Researcher: A tyrosine beside a glycine-containing loop marks one edge of this site on the nucleotidyl transferase AbiEii toxin, from a Micromonosporaceae type IV toxin-antitoxin system.

The target sequence is: MRARTGLSIGPVLAFEDAVGLKVRALHDRAAHRDFIDIHAANTQLSWIELETLGARHTAGFSLEELADRLGAIGERDPRAFLSYGLSESDIDELRSWAWRWESDIRTRLASGETGPEGPPEGEWDSYLDEL

The starting minibinder, 83 residues long, is: QISEEALKALELAKEQIQTLIDLVRNTDSQKDKDLYAKLAGVVAKYYIDYFKKNVPDPRNAILLQFGVTDALDDFLEAYDASQ

Folding the sequences together gives this model.
């Protein structure tokens, strides 16, 4: 189990690239830590910047998919959030934050926004090789 | 750039979490497994808070947090596998 060694074998990923890959994880997987980590990144980057960075790293990036993942945070077992050291009030705040972002996305989609485009699937594979 | 002190702190966090991984894999006691899970969360929270407080560049503190939450996920995988 040594798949996560990228930081120790070459140039340190730029902040934006590291965040973009985490937004991709939120978009594609939405594990408990993906919410926790992007919540932290949102102190430094706006929702629009996060969406843009995520799209750069995600073939088929979709604001609808991201909104669906954010809206589903309540289906995540809160006991696993406790395992990351979050208090119950931290979990409540995290959920509220995710639902506010979801609401913002859905409002923008309803007004006609199509969101940032991700790379074509083949270009995504080439981009990943550069990391 | 991330200071040597902060990188050493991240390494210590990972070592403590790895110790808990080894412990959870090597016990049959559910009470002990649950204790190790609580301790892993305590370690993760301590270092995430430490980085927020002591790393001047907030972007670097966030990158260090990513390292801690990734390591904690390895613990949680071991805990789940032991169930």
């Amino acid at each position: 189990m040594r798949a996560r060694t990228g930081l120790s074998i070459g140039p340190v990923l730029a902040f934006e690239d590291a965040v973009g890959l985490k937004v991709r994880a939120l978009h594609d997987r939405a594990a408990h830590r993906d919410f926790i980590d992007i919540h932290a990144a949102n102190t430094q980057l706006s929702w629009i910047e996060l969406e843009t960075l995520g799209a750069r790293h995600t073939a088929g990036f979709s604001l609808e998919e991201l909104a669906d993942r954010l809206g589903a945070i309540g289906e995540r077992d809160p006991r696993a959030f406790l395992s990351y050291g979050l208090s119950e009030s931290d979990i409540d705040e995290l959920r509220s934050w995710a639902w506010r972002w979801e609401s913002d996305i859905r409002t923008r989609l309803a007004s006609g926004e199509t969101g940032p485009e991700g790379p074509p699937e083949g270009e995504w594979d080439s981009y990943l090789d550069e990391l | 750039q991330i200071s040597e002190e902060a990188l050493k702190a991240l390494e210590l966090a990972k070592e403590q979490i790895q110790t808990l991984i080894d412990l959870v894999r090597n016990t049959d006691s559910q009470k002990d497994k649950d204790l190790y899970a609580k301790l892993a969360g305590v370690v993760a929270k301590y270092y995430i808070d430490y980085f927020k407080k002591n790393v001047p560049d907030p972007r670097n503190a966030i990158l260090l947090q990513f390292g801690v939450t990734d390591a904690l996920d390895d613990f949680l995988e071991a805990y789940d596998a032991s169930q």

How do they meet?

Modeller: All the structures and effects here are computed predictions, not measurements, and real binding may differ. That tyrosine is target Y84, and binder T69, L72 and L76, in helix 3, rest against it. The same helix crosses a charged patch formed by target K22, R33 and D37, and reaches target F15 and Q44. Binder helix 2 approaches the target loop at G85.

Researcher: What does K45R+T69N do?

Modeller: Binder K45, in helix 2, lies against target G85, while T69 touches target R33 and Y84 and hydrogen-bonds to D37. The pair is predicted to be helpful and becomes the reference, the best design so far. Binder R45 hydrogen-bonds to the backbone of target Y84, and N69 keeps the bond to D37. Binder D73 gains a hydrogen bond to target Y84, as does the F66 backbone to target R33, though binder Q65 loses its bond to D37. The new bonds may explain the gain, but neither swap can take the credit alone.

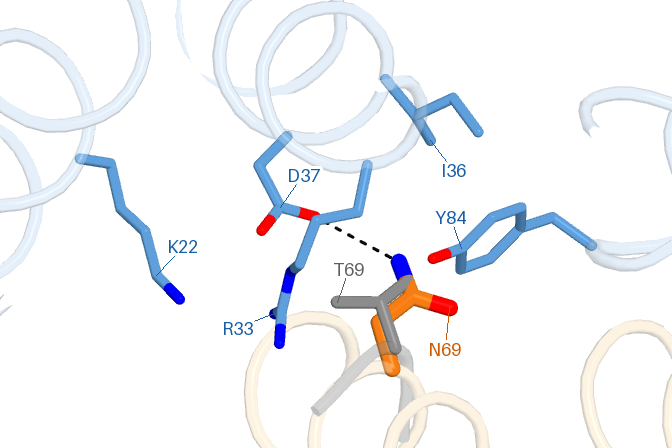
T69N is shown with the old side chain in gray, the new one in orange, and target K22, R33, I36, D37 and Y84 in blue. Throughout, dashed lines are the polar contacts of just the one model drawn; the discussion ignores those that don't recur across predictions.

Researcher: And Q1H, in the binder's opening loop?

Modeller: Q1 has no lasting contact with the target. The variant comes out behind in the prediction and is dropped. The histidine reaches target P11, while the bond from the binder's F66 backbone to target R33 disappears. These contacts do not clearly explain the decline.

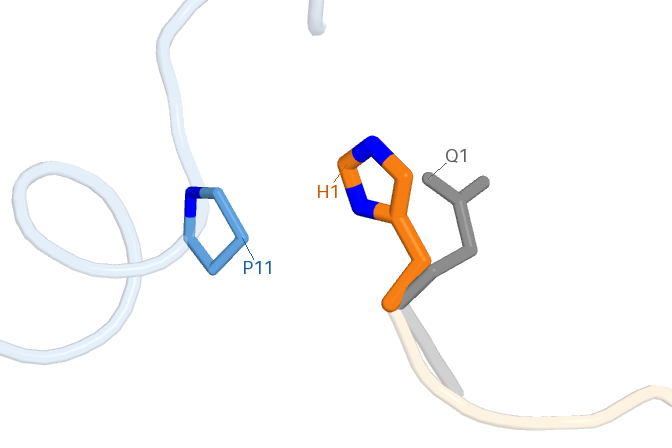
Q1H is shown with target P11.

Researcher: What about L63M+F66H, in helix 3?

Modeller: Binder L63 rests on target F15, and F66 sits against target V19, K22 and D37. This variant is expected to be a far weaker binder, so the reference stands. It has no reliable placement on the target. A polar histidine may suit that partly hydrophobic surface poorly, though the methionine could also contribute.

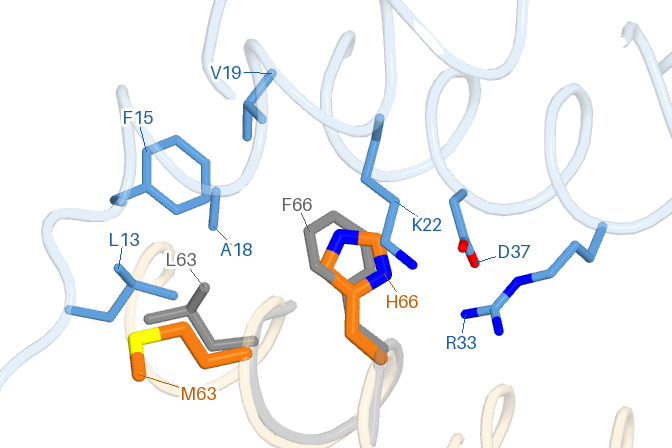
L63M+F66H is overlaid on the reference pose, near target F15, V19, K22 and D37.

Researcher: Suppose that position stays hydrophobic, with F66I?

Modeller: This removes the ring lying on target V19, K22 and D37. The modelled interaction gets weaker, and F66 stays. Isoleucine still touches K22 and D37 but misses V19, and gains elsewhere, including a bond from binder Q65 to target D37, do not compensate. The shorter, branched side chain probably lacks the ring's reach.

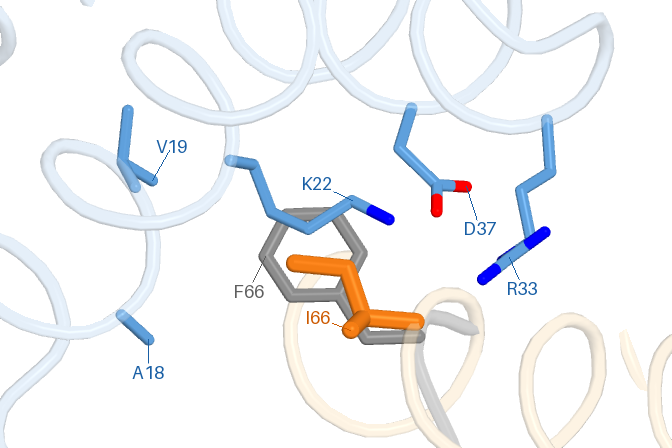
F66I is shown with target A18, V19, K22, R33 and D37.

Researcher: How does P58Q+L76Q fare?

Modeller: These lie toward opposite ends of helix 3, with P58 against target Q44 and L76 against target S83 and Y84. The result is a much poorer predicted binder and is set aside. Binder Q58 only grazes target Q44, and Q76 hardly reaches Y84. Flexible, polar side chains likely replace the nonpolar packing badly, but which swap costs more is unresolved.

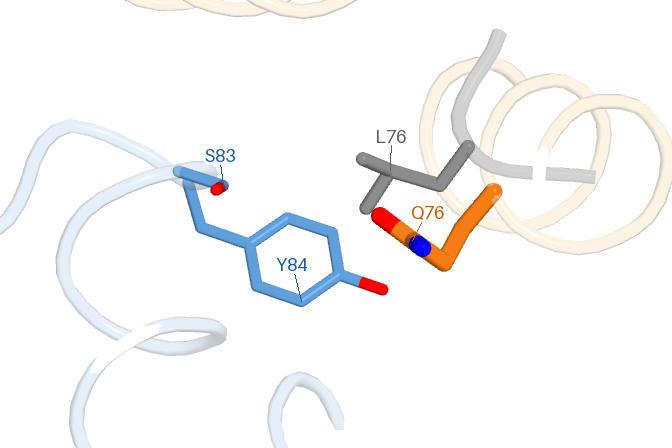
L76Q is shown beside target S83 and Y84.

Researcher: What happens with D73G?

Modeller: Binder D73, in helix 3, forms a salt bridge with target R33 and a hydrogen bond with Y84. Glycine comes out ahead in the prediction and joins the reference. It only brushes those residues, and the binder's F66 backbone loses its bond to R33, but binder Q65 bonds to target D37 again and N69 settles against target Y84. Glycine usually destabilizes a helix, yet here the missing side chain may let its neighbours seat better.

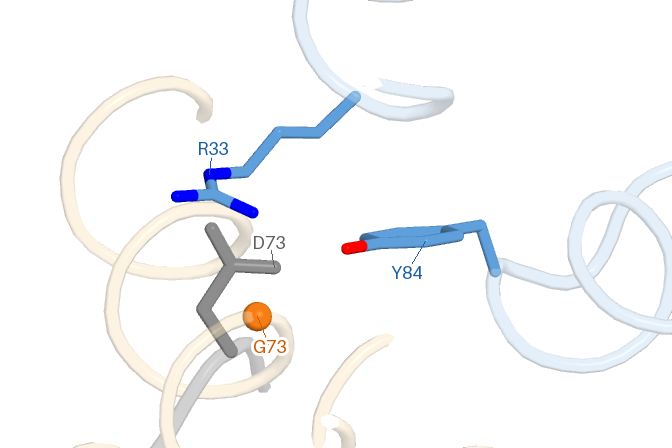
D73G is shown with target R33 and Y84.

Researcher: And G73L at the same spot?

Modeller: The glycine scarcely meets target R33 and Y84. Leucine is predicted to be very harmful, so G73 remains. No dependable bound arrangement emerges, leaving no contacts to interpret. One plausible reason is that a bulky side chain crowds those target residues.

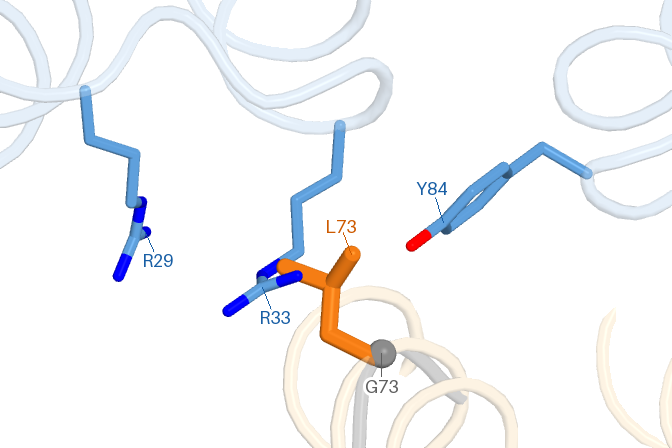
G73L is overlaid on the reference pose, with target R29, R33 and Y84.

Researcher: What if R45K restores the starting lysine?

Modeller: In the current reference, binder R45 makes only glancing contact with target G85. The modelled interaction is about unchanged, and arginine is retained. Lysine finds no regular partner, which suggests that the choice between these positive side chains matters little in this background.

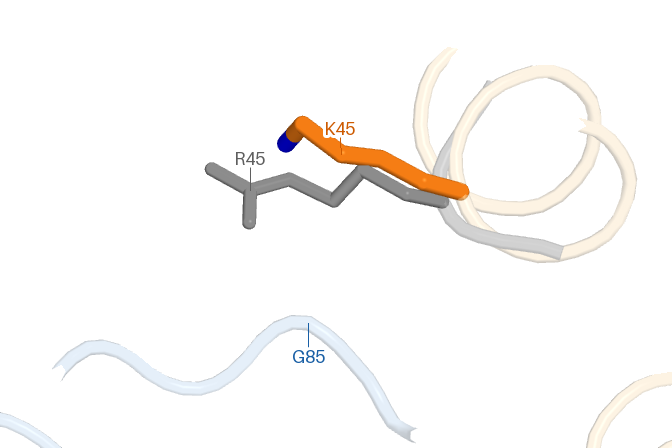
R45K is shown near target G85.

Researcher: What about R59M+N69Y?

Modeller: Binder R59, early in helix 3, leans on target F15 and Q44, while N69 hydrogen-bonds to target D37 and touches Y84. The variant is expected to be a weaker binder and is not kept. Methionine retains the arginine's partners. Tyrosine contacts target I36 and Y84 and bonds to the Y84 backbone, but gives up D37. Losing that polar partner may be the cost, although the swaps are not separated.

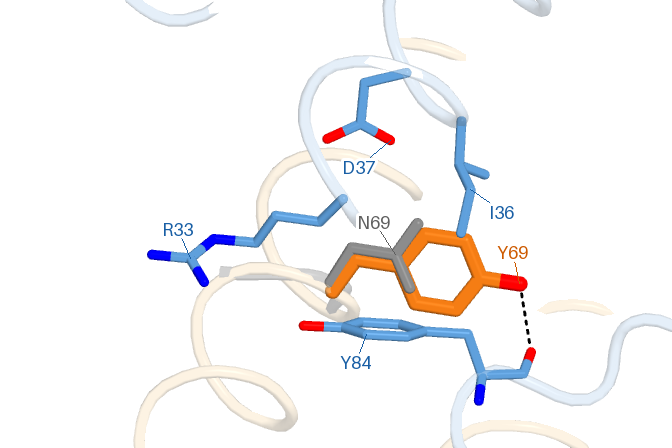
N69Y is shown with target R33, I36, D37 and Y84.

Researcher: Over in helix 1, what does K14Q do?

Modeller: Binder K14 has no consistent partner on the target. The swap is predicted to be harmless but brings no clear gain, so the reference is unchanged. Glutamine makes no steady contact either, so the charge here probably contributes little.

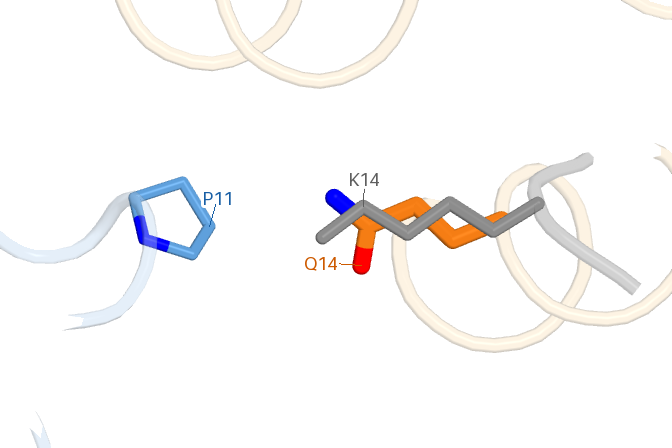
K14Q is shown with target P11.

Researcher: And E77D, late in helix 3?

Modeller: Binder E77 just reaches target R33. The variant comes out about level in the prediction, and E77 stays. The shorter aspartate keeps the charge but loses that faint contact, which was apparently worth little.

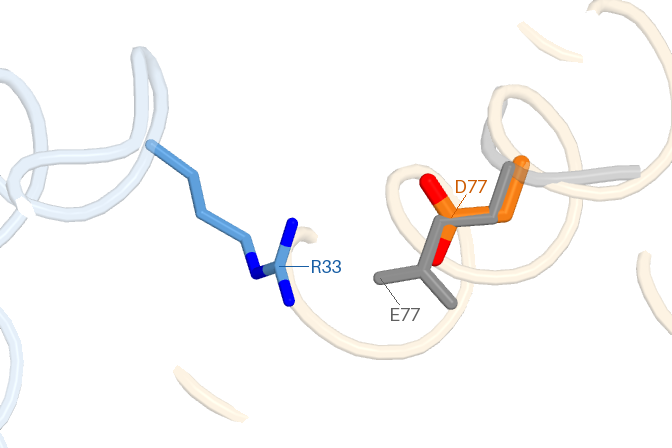
E77D is shown with target R33.

Researcher: How does L72V compare?

Modeller: Binder L72, in helix 3, lies against target Y84. With valine the modelled interaction gets stronger, and this becomes the reference. V72 touches both target S83 and Y84. Helix 2 also engages: the backbone of binder A37 hydrogen-bonds to target S83, binder G41 makes a backbone-to-backbone bond with that serine, and binder A44 meets target Y84. The smaller hydrophobic side chain may let this edge of the target nestle closer to both helices.

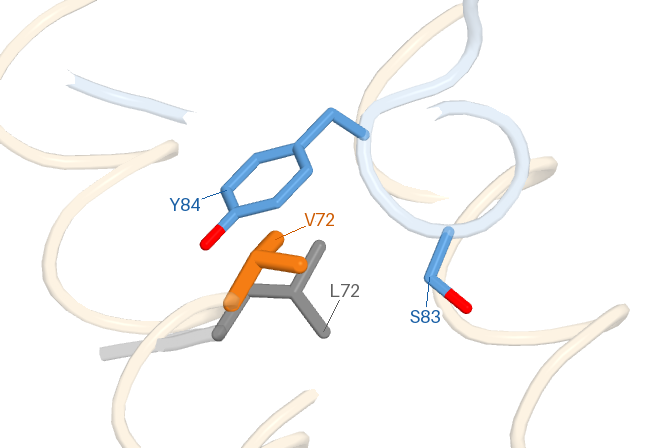
L72V is shown beside target S83 and Y84.

Researcher: What comes of Q65Y+G73W?

Modeller: In helix 3, Q65 hydrogen-bonds to target D37, and G73 skims target R33 and Y84. The pair falls far behind in the prediction and is discarded. Its position on the target is uncertain. Tryptophan may cause the crowding suspected for leucine, but tyrosine could also disrupt the contact with D37.

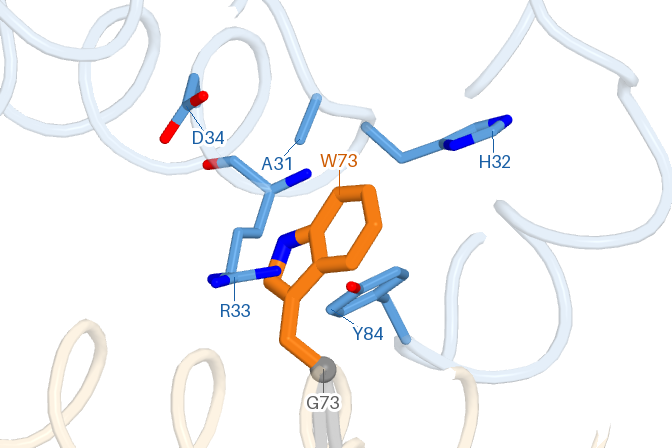
G73W is overlaid on the reference pose, near target H32, R33, D34 and Y84.

Researcher: And E11S+F66H?

Modeller: Binder E11, in helix 1, has no stable target contact, while F66 now rests on target A18, V19, K22 and D37. This is a far poorer predicted binder, and neither swap is kept. No trustworthy pose emerges. Histidine is the likelier cause, since both variants containing it fare badly, although it never appears alone.

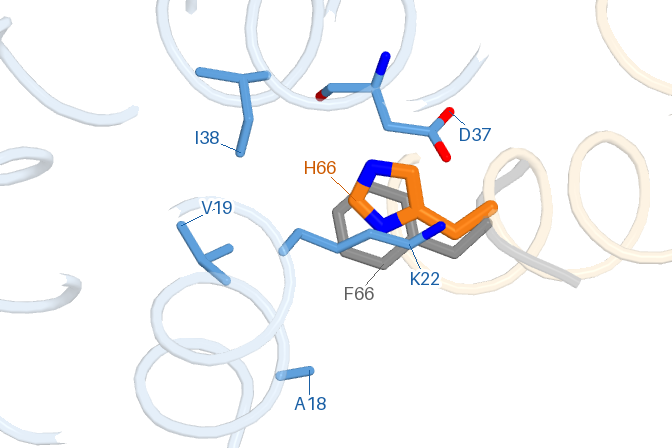
F66H is overlaid on the reference pose, with target A18, V19, K22, D37 and I38.

Researcher: What does D22I change?

Modeller: Binder D22 sits in helix 1 without a regular target partner. Predicted binding stays much the same, and the swap is not carried forward. Isoleucine also stays clear of the target, which probably explains why so different a side chain has so little effect.

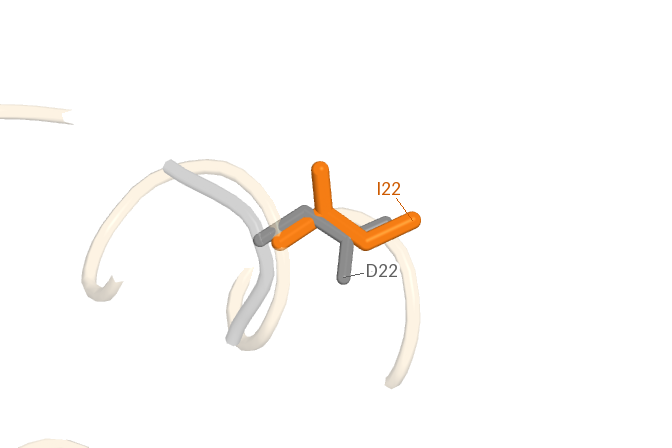
D22I is shown with no target residue near enough to draw.

Researcher: What about F66S?

Modeller: This swap alone replaces the ring against target A18, V19, K22 and D37. The modelled interaction gets much weaker, so F66 is retained. Serine makes no lasting contact and the binder shifts. Binder R45 loses its contact with target G85 and its salt bridge to D90, and binder Q65 loses its bond to target D37. The ring seems to hold the wider interface in register.

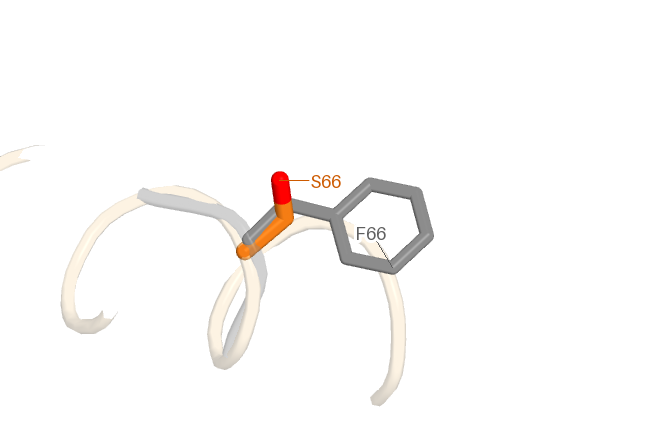
F66S is shown with the reference binder overlaid on the variant's pose and no target residue near enough to draw.

Researcher: Which design ranks best overall?

Modeller: The one carrying K45R+T69N+L72V+D73G. It is expected to be a much stronger binder than the start, and its interface is predicted with confidence.

Its sequence is: QISEEALKALELAKEQIQTLIDLVRNTDSQKDKDLYAKLAGVVARYYIDYFKKNVPDPRNAILLQFGVNDAVGDFLEAYDASQ

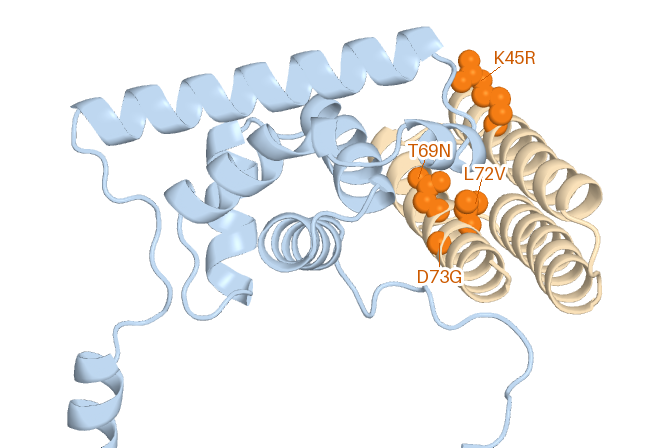
The whole final complex is shown with the target in pale blue, the binder in pale orange, and side chains that differ from the start as orange spheres.

Researcher: So what does this target want from a binder?

Modeller: The predictions favor a helix anchored by phenylalanine at binder position 66, against target A18, V19, K22 and D37. They favor a compact hydrophobic valine at 72, with helix 2 close to target S83 and Y84, and glycine at 73, even at the price of a salt bridge.

In the best model, the amides of binder Q65 and N69 hydrogen-bond to target D37, binder D70 pairs with target K22 and R33, and binder R45 pairs with target D90. Binder P58, R59, I62 and L63 cover the patch around target F15 and Q44, while L76 rests on target S83 and Y84. The needs of these positions are less certain, because most change only in pairs or not at all.

The predictions argue against smaller or polar residues at 66, bulk at 73 and histidine at 1. More tentatively, they discourage tyrosine in place of the amides facing target D37, and glutamine in place of the nonpolar contacts at the ends of helix 3.